# Fitting a minibinder to the strand edge of a transposase

The binder covers a patch of a Thermoprotei transposase where an exposed β-strand edge lies beside a helix, with aromatic side chains and lysines spread across the surface. The 63-residue minibinder pairs its third strand with that edge and lays its second helix alongside, with a loop connecting the two.

Target sequence: MSKVRIIDGYRRILAVQREYVEELKEYNNLVKKFGFYLKPTHVVSVKGKKYIYHGRYWWKITYVREHGKTKVKWKYVGKDVPRGLPQPPRNPLKGLNYMREGNDVILNLDSFSKFKHIFYGLKLVIKE

Starting binder: DDDDDFDKVELLAVFQAAPGTLIFVFRKNGKPIEVTVEFSDGFDEASEDEIEFLAELIKEKLQ

Predicted structure:
Amino acid sequence: MSKVRIIDGYRRILAVQREYVEELKEYNNLVKKFGFYLKPTHVVSVKGKKYIYHGRYWWKITYVREHGKTKVKWKYVGKDVPRGLPQPPRNPLKGLNYMREGNDVILNLDSFSKFKHIFYGLKLVIKE
Amino acid sequence: DDDDDFDKVELLAVFQAAPGTLIFVFRKNGKPIEVTVEFSDGFDEASEDEIEFLAELIKEKLQ
């Protein structure tokens, strides 16, 4: 399957999601009282390489005291909005997945075509 | 301004102690306090926003 490397693509991704991240911060501050946090990405590290998945990843937070010490437990609970919470802001990059190398990103050609508009003007290197 | 007096708990450091475990070190009443954050299986890494969120959440709990 053909892959494309986008030079400086990671910096572009950060720039594109800036407004969403600010909206998400406000949303997460709103819902923290219910013990939840919405992560906009999931990262998998394999053999020193990072694979990034943009989406909606809900975590439940509990605050406990054990042996006189404070401990926070953070547990993944799924991709669906927990019942009773307001709708989160829309993640404009939902479904964008890639391998990150420094400031570059590598993704398959099909995924690139779905998101090519955000990479306008960047140098592309097609890989076999 | 007025919020400075309410932030007598100060964050000193955050570090990853193990996969899925962060330790936040605060100063409270002149003493260091460690707060452990444990994540369930499948945790990736905490972004700056998530670290900030956790620090504020813990500060509220520590008074």

All structures and binding outcomes here are computed predictions, and none comes from an experiment. Each step makes a mutation in the reference, meaning the best design so far.

## 1. What does Asp49Gly do to the second helix?

Predicted binding is weaker with Asp49Gly, so the reference stays. The aspartate, early in the binder's helix, rests against the target's Lys25 and forms a salt bridge with it. Glycine only grazes target Tyr37, and binder Asp44 also loses contact with target Val43. Both the missing side chain and glycine's poor helix-forming tendency may contribute.

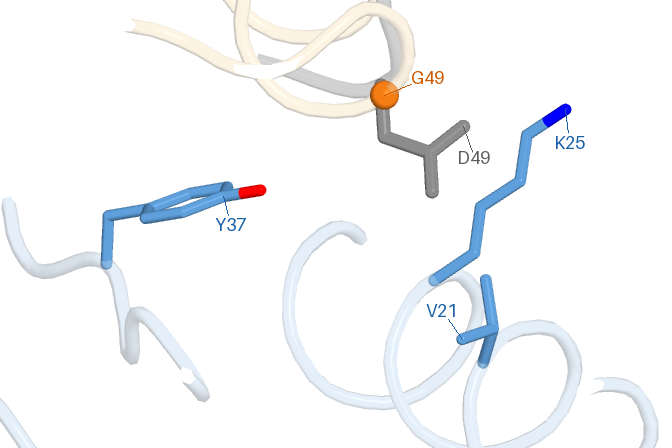
Asp49Gly, with the old side chain in gray, the new residue in orange, and target Val21, Lys25 and Tyr37 in blue. Each close-up shows one of several predicted models, with close polar atoms joined by dashes; some don't hold up in repeat predictions, and the text doesn't count them.

## 2. How does a charge fare in Leu54Glu?

Leu54Glu comes out behind in the prediction and is dropped. The binder's helical leucine lies against the target's Trp74, a good match of hydrocarbon and aromatic ring. The glutamate cannot be placed reliably, but taking a charge out of water to sit there would probably be costly.

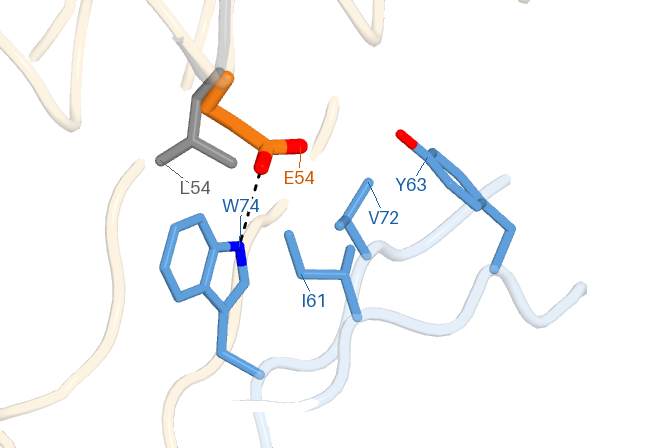
Leu54Glu near target Ile61, Tyr63, Val72 and Trp74.

## 3. Does side-chain length matter in Glu50Asp?

Glu50Asp gives stronger predicted binding and becomes the reference. Either acid at this helix position contacts the target's Tyr37 and Lys39 and pairs with the lysine's charge. Aspartate, one carbon shorter, adds a hydrogen bond to that tyrosine, suggesting that its reach suits both partners at once.

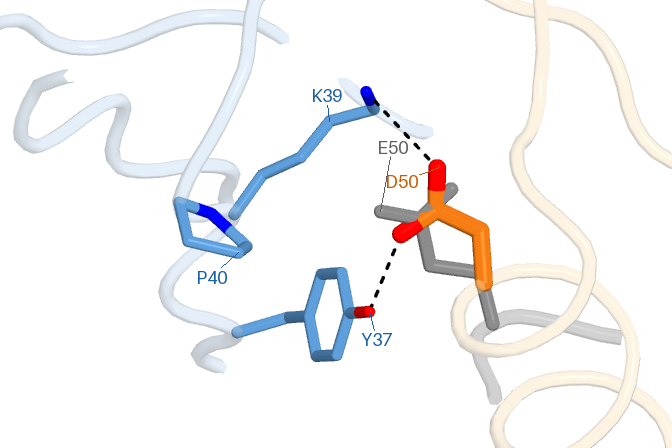
Glu50Asp beside target Tyr37, Lys39 and Pro40.

## 4. What comes of adding a hydroxyl with Phe43Tyr?

Phe43Tyr leaves predicted binding about the same and is not kept. In the binder's loop, phenylalanine leans on target Trp59, whereas tyrosine meets target Val44. Binder Asp49 also picks up a contact with target Val21. The two arrangements appear to be of similar value.

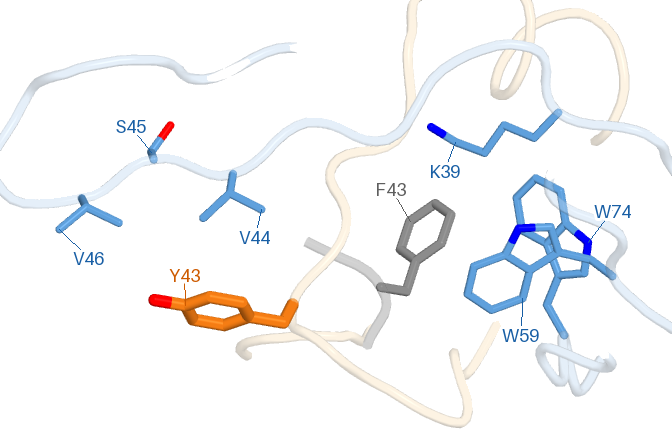
Phe43Tyr among target residues including Val44, Trp59 and Trp74.

## 5. How does the loop respond to Ala46Pro?

The Ala46Pro design comes out ahead in the prediction, so proline joins Asp50 in the reference. Alanine has no lasting contact with the target, and proline merely brushes its Lys39. So little contact hardly explains the gain. More plausibly, proline's ring restricts the backbone and favors a loop shape that fits.

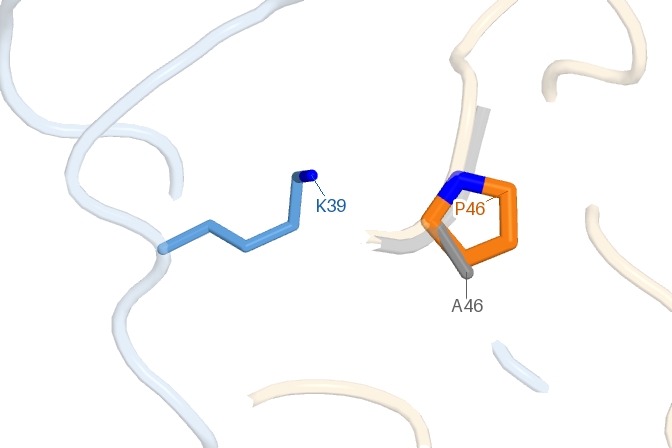
Ala46Pro next to target Lys39.

## 6. What happens on the paired strand with Ser40Lys?

Predicted binding is far weaker after Ser40Lys, and serine stays. Serine makes a backbone hydrogen bond with target Trp74, touches target Lys75 and bonds to the backbone of target Tyr76. Lysine pairs its backbone with both the tryptophan and the tyrosine, but brings a positive charge close to target Lys73 while still lying against Lys75.

Repulsion is the likely problem. New contacts elsewhere, including a salt bridge from binder Asp41 to target Lys75, do not rescue the design.

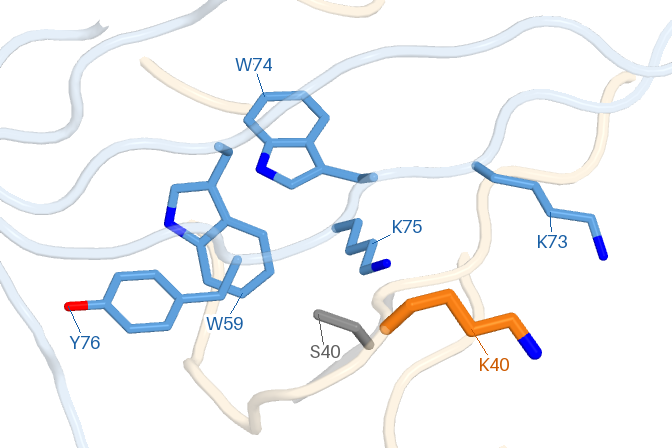
Ser40Lys opposite target Lys73, Trp74, Lys75 and Tyr76.

## 7. What does Asp50Glu do now that the loop has changed?

Asp50Glu falls far behind in the prediction and is discarded. The restored glutamate still contacts target Tyr37 and keeps the salt bridge to target Lys39, but the hydrogen bond to the tyrosine disappears. This supports the inference from step 3 that the exact placement of the acid matters.

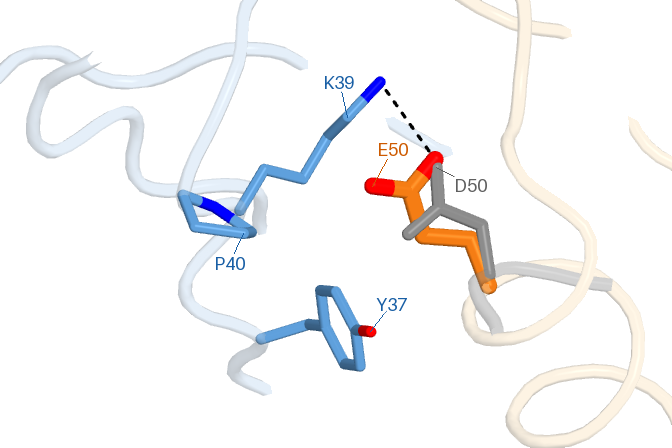
Asp50Glu with target Tyr37, Lys39 and Pro40.

## 8. What is the effect of removing a charge with Glu60Val?

Predicted binding is essentially unchanged by Glu60Val, and the reference stands. Glutamate, near the end of the binder's helix, forms a salt bridge with target Lys32, while valine finds no consistent partner. Ion pairs at an interface's rim often add little because water competes for both charges, which may be the case here.

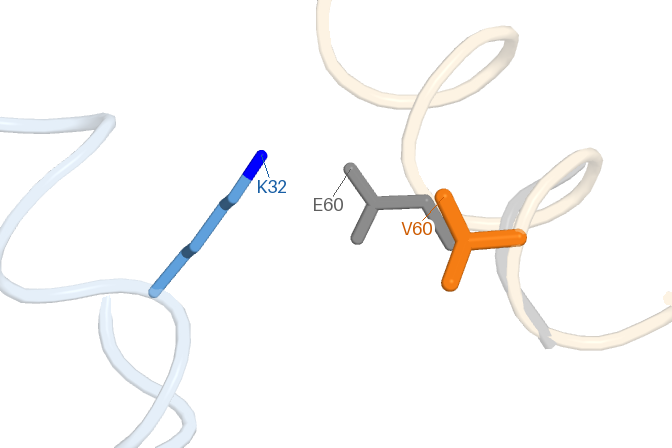
Glu60Val near target Lys32.

## 9. How does a more flexible loop fare with Pro46Gly?

Pro46Gly makes predicted binding much weaker, so proline remains. Its light touch on target Lys39 vanishes, and binder Ser40 loses its hydrogen bond to the backbone of target Tyr76. Proline has now outperformed both alanine and glycine, consistent with a loop that benefits from stiffness at this position.

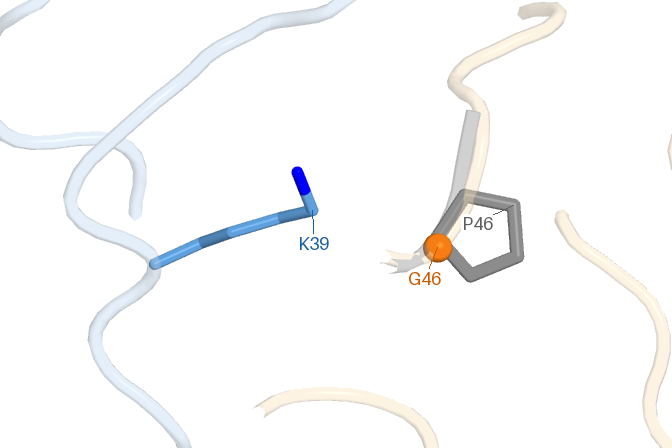
Pro46Gly beside target Lys39.

## 10. What follows when Phe53Asp trades a ring for an acid?

Phe53Asp lands far behind the reference in the prediction and is rejected. From the middle of the binder's helix, phenylalanine nestles among the target's Asn28, Lys32, Tyr37, Ile61 and Trp74. The aspartate's placement is uncertain, but a small charged group is unlikely to replace such broad packing, even with a lysine nearby.

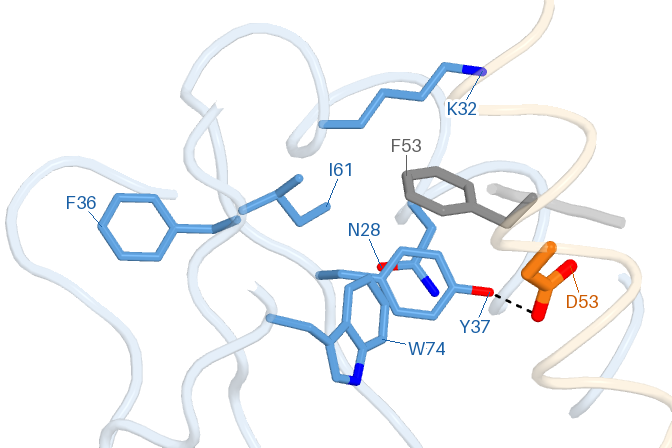
Phe53Asp amid target Asn28, Lys32, Tyr37, Ile61 and Trp74.

## 11. What about a neutral side chain, as in Phe53Gln?

With Phe53Gln, predicted binding is again far weaker, and phenylalanine is retained. No dependable arrangement emerges for glutamine, so its contacts are unknown. Since it is uncharged, the two results together point to the loss of the ring, and its fit against target Tyr37 and Ile61, as the probable shared cause.

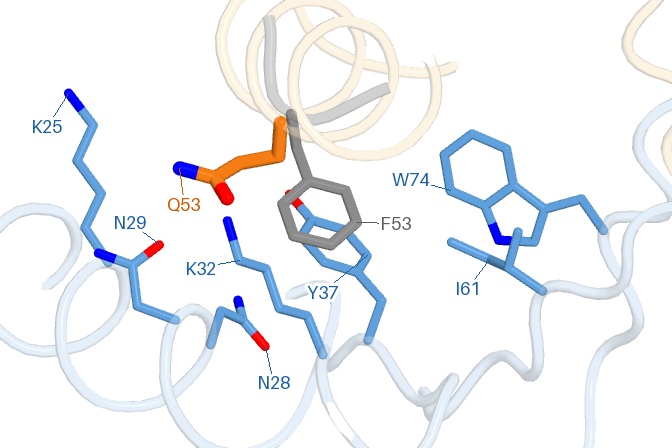
Phe53Gln with surrounding target residues, including Asn28, Lys32, Tyr37 and Ile61.

## 12. What does removing a side chain with Asp50Gly do?

Asp50Gly yields much weaker predicted binding and is set aside. Glycine has nothing with which to reproduce aspartate's hydrogen bond to target Tyr37 or its salt bridge to target Lys39, and it may also loosen the binder's helix. The modelled structure is too uncertain to show what takes their place.

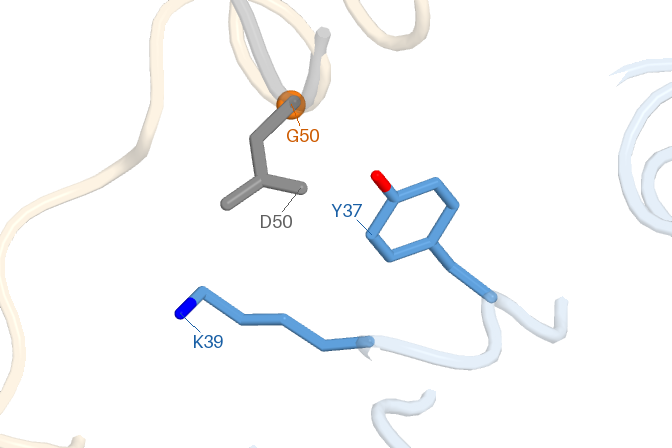
Asp50Gly facing target Tyr37 and Lys39.

## 13. How does Asp41Pro affect the start of the loop?

Asp41Pro comes out ahead in the prediction and is carried forward with Pro46 and Asp50. Aspartate only skims the target's His42 and Trp59, whereas proline settles against the tryptophan, a common pairing of rings.

Its neighbors adjust too. Binder Ser40 now bonds to target Tyr76 backbone to backbone and leaves target Lys75, binder Phe43 meets target His42, and target Trp74 touches binder Asp50 instead of Phe53. The gain could reflect the new packing, a stiffer loop, or both.

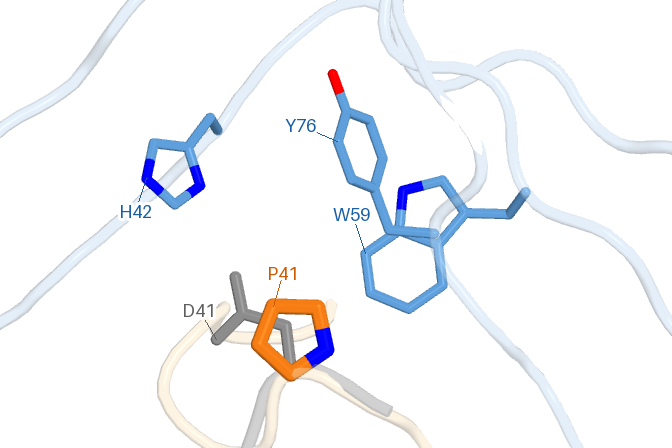
Asp41Pro alongside target His42, Trp59 and Tyr76.

## 14. What changes when Asp44Asn turns an acid into an amide?

Predicted binding becomes far weaker with Asp44Asn, which is not adopted. In the current reference, this loop aspartate forms a salt bridge with target Lys39, hydrogen-bonds to target His42 and rests against target Trp59. Asparagine keeps these partners and adds bonds to the backbone of target Val43, but its link to the lysine is only a hydrogen bond.

Binder Ser40 and Glu45 also lose their backbone bonds to target Tyr76 and Val43, respectively, and binder Pro41 comes off the tryptophan. With the side chain's shape nearly unchanged, the charge seems to be what holds this loop in place.

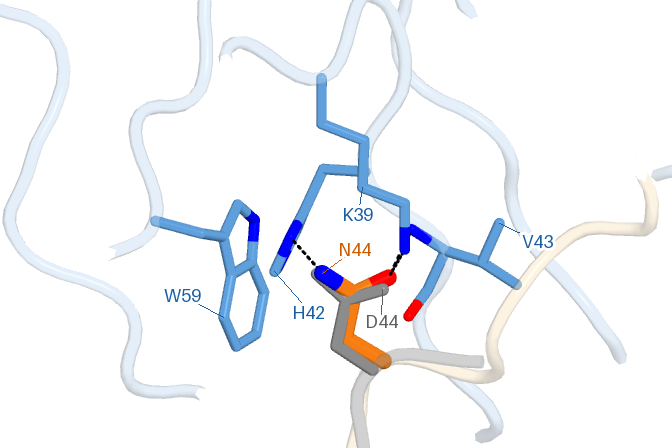
Asp44Asn among target Lys39, His42, Val43 and Trp59.

## 15. How does a larger side chain fare in Leu57Tyr?

Leu57Tyr comes out roughly level in the prediction, so leucine stays in the helix. Leucine contacts the target's Lys32, Ile61 and Tyr63, and tyrosine exchanges the lysine for target Val72. Elsewhere, binder Val35 gains contact with target Thr70, while binder Glu38 loses its packing against target Lys71. This largely hydrophobic patch appears to accept either side chain.

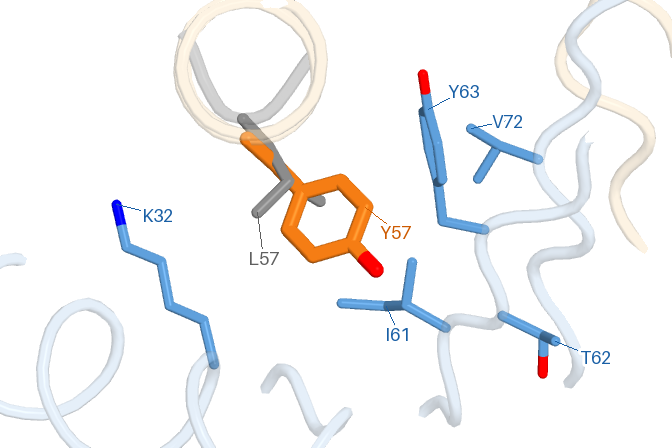
Leu57Tyr near target Lys32, Ile61, Tyr63 and Val72.

## 16. Does the extra methyl group of Ser47Thr matter?

Ser47Thr makes no clear difference to predicted binding and is left out. The loop serine has no stable contact with the target, and threonine only just reaches its Thr41 and Val43. Such glancing contact is probably too slight to count.

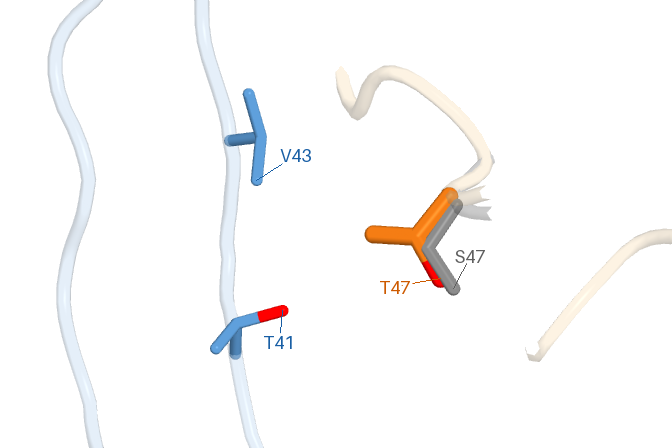
Ser47Thr next to target Thr41 and Val43.

## 17. What does Val9Ile do near the start of the chain?

Predicted binding holds steady with Val9Ile, and the reference is unchanged. Neither valine nor isoleucine engages the target from this binder loop, which fits the lack of effect from so conservative a swap.

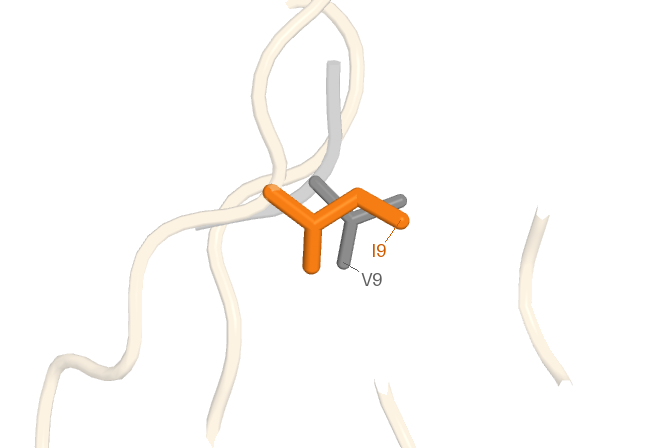
Val9Ile, with no target residue close enough to be drawn.

## 18. How does a hydrophobic residue fare in Asp49Leu?

Asp49Leu is about even with the reference in the prediction and is not retained. By now the helical aspartate makes only faint contact with the target's Val21, Lys25 and Tyr37. Leucine sits more fully against target Val21, Lys25 and Pro40, but binder Ile58 loses contact with target Val72, perhaps offsetting that.

The charge looks dispensable in this reference. Glycine's setback in step 1 may therefore owe something to helix flexibility, although the surrounding design was different then.

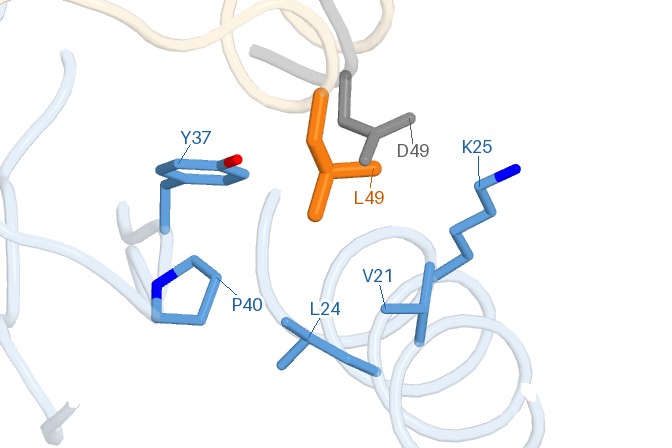
Asp49Leu with target Val21, Leu24, Lys25, Tyr37 and Pro40.

## The best design and what this target wants

The best design carries Asp41Pro/Ala46Pro/Glu50Asp. Its predicted binding is far stronger than that of the starting binder, and its interface is modelled with confidence.

Final binder: DDDDDFDKVELLAVFQAAPGTLIFVFRKNGKPIEVTVEFSPGFDEPSEDDIEFLAELIKEKLQ

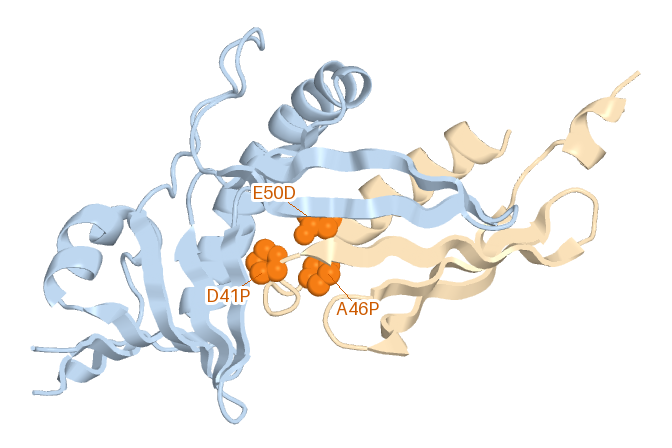
The whole final complex, with the target in pale blue, the binder in pale orange and the side chains changed by Asp41Pro/Ala46Pro/Glu50Asp as orange spheres.

The predictions favor a binder that extends the target's sheet, with binder Thr36, Glu38 and Ser40 bonding along the backbone of target Val72, Trp74 and Tyr76. In the following loop they favor prolines at 41 and 46, which in the final model lie against target Trp59 and Trp74, respectively. They also favor aspartates at binder positions 44 and 50. Both pair with target Lys39, while the first hydrogen-bonds to target His42 and the second to target Tyr37.

On the binder's helix, the predictions favor large hydrophobic side chains: Phe53 against target Tyr37 and Ile61, and Leu54 against target Trp74. Binder positions 9, 43, 47, 49, 57 and 60 each tolerate a substitution, so they appear to offer more freedom.

The changes to avoid, judging by predicted binding, are lysine at binder position 40, a neutral amide at 44, the longer acid at 50, polar replacements at 53, an acid at 54, and glycine at 46, 49 or 50.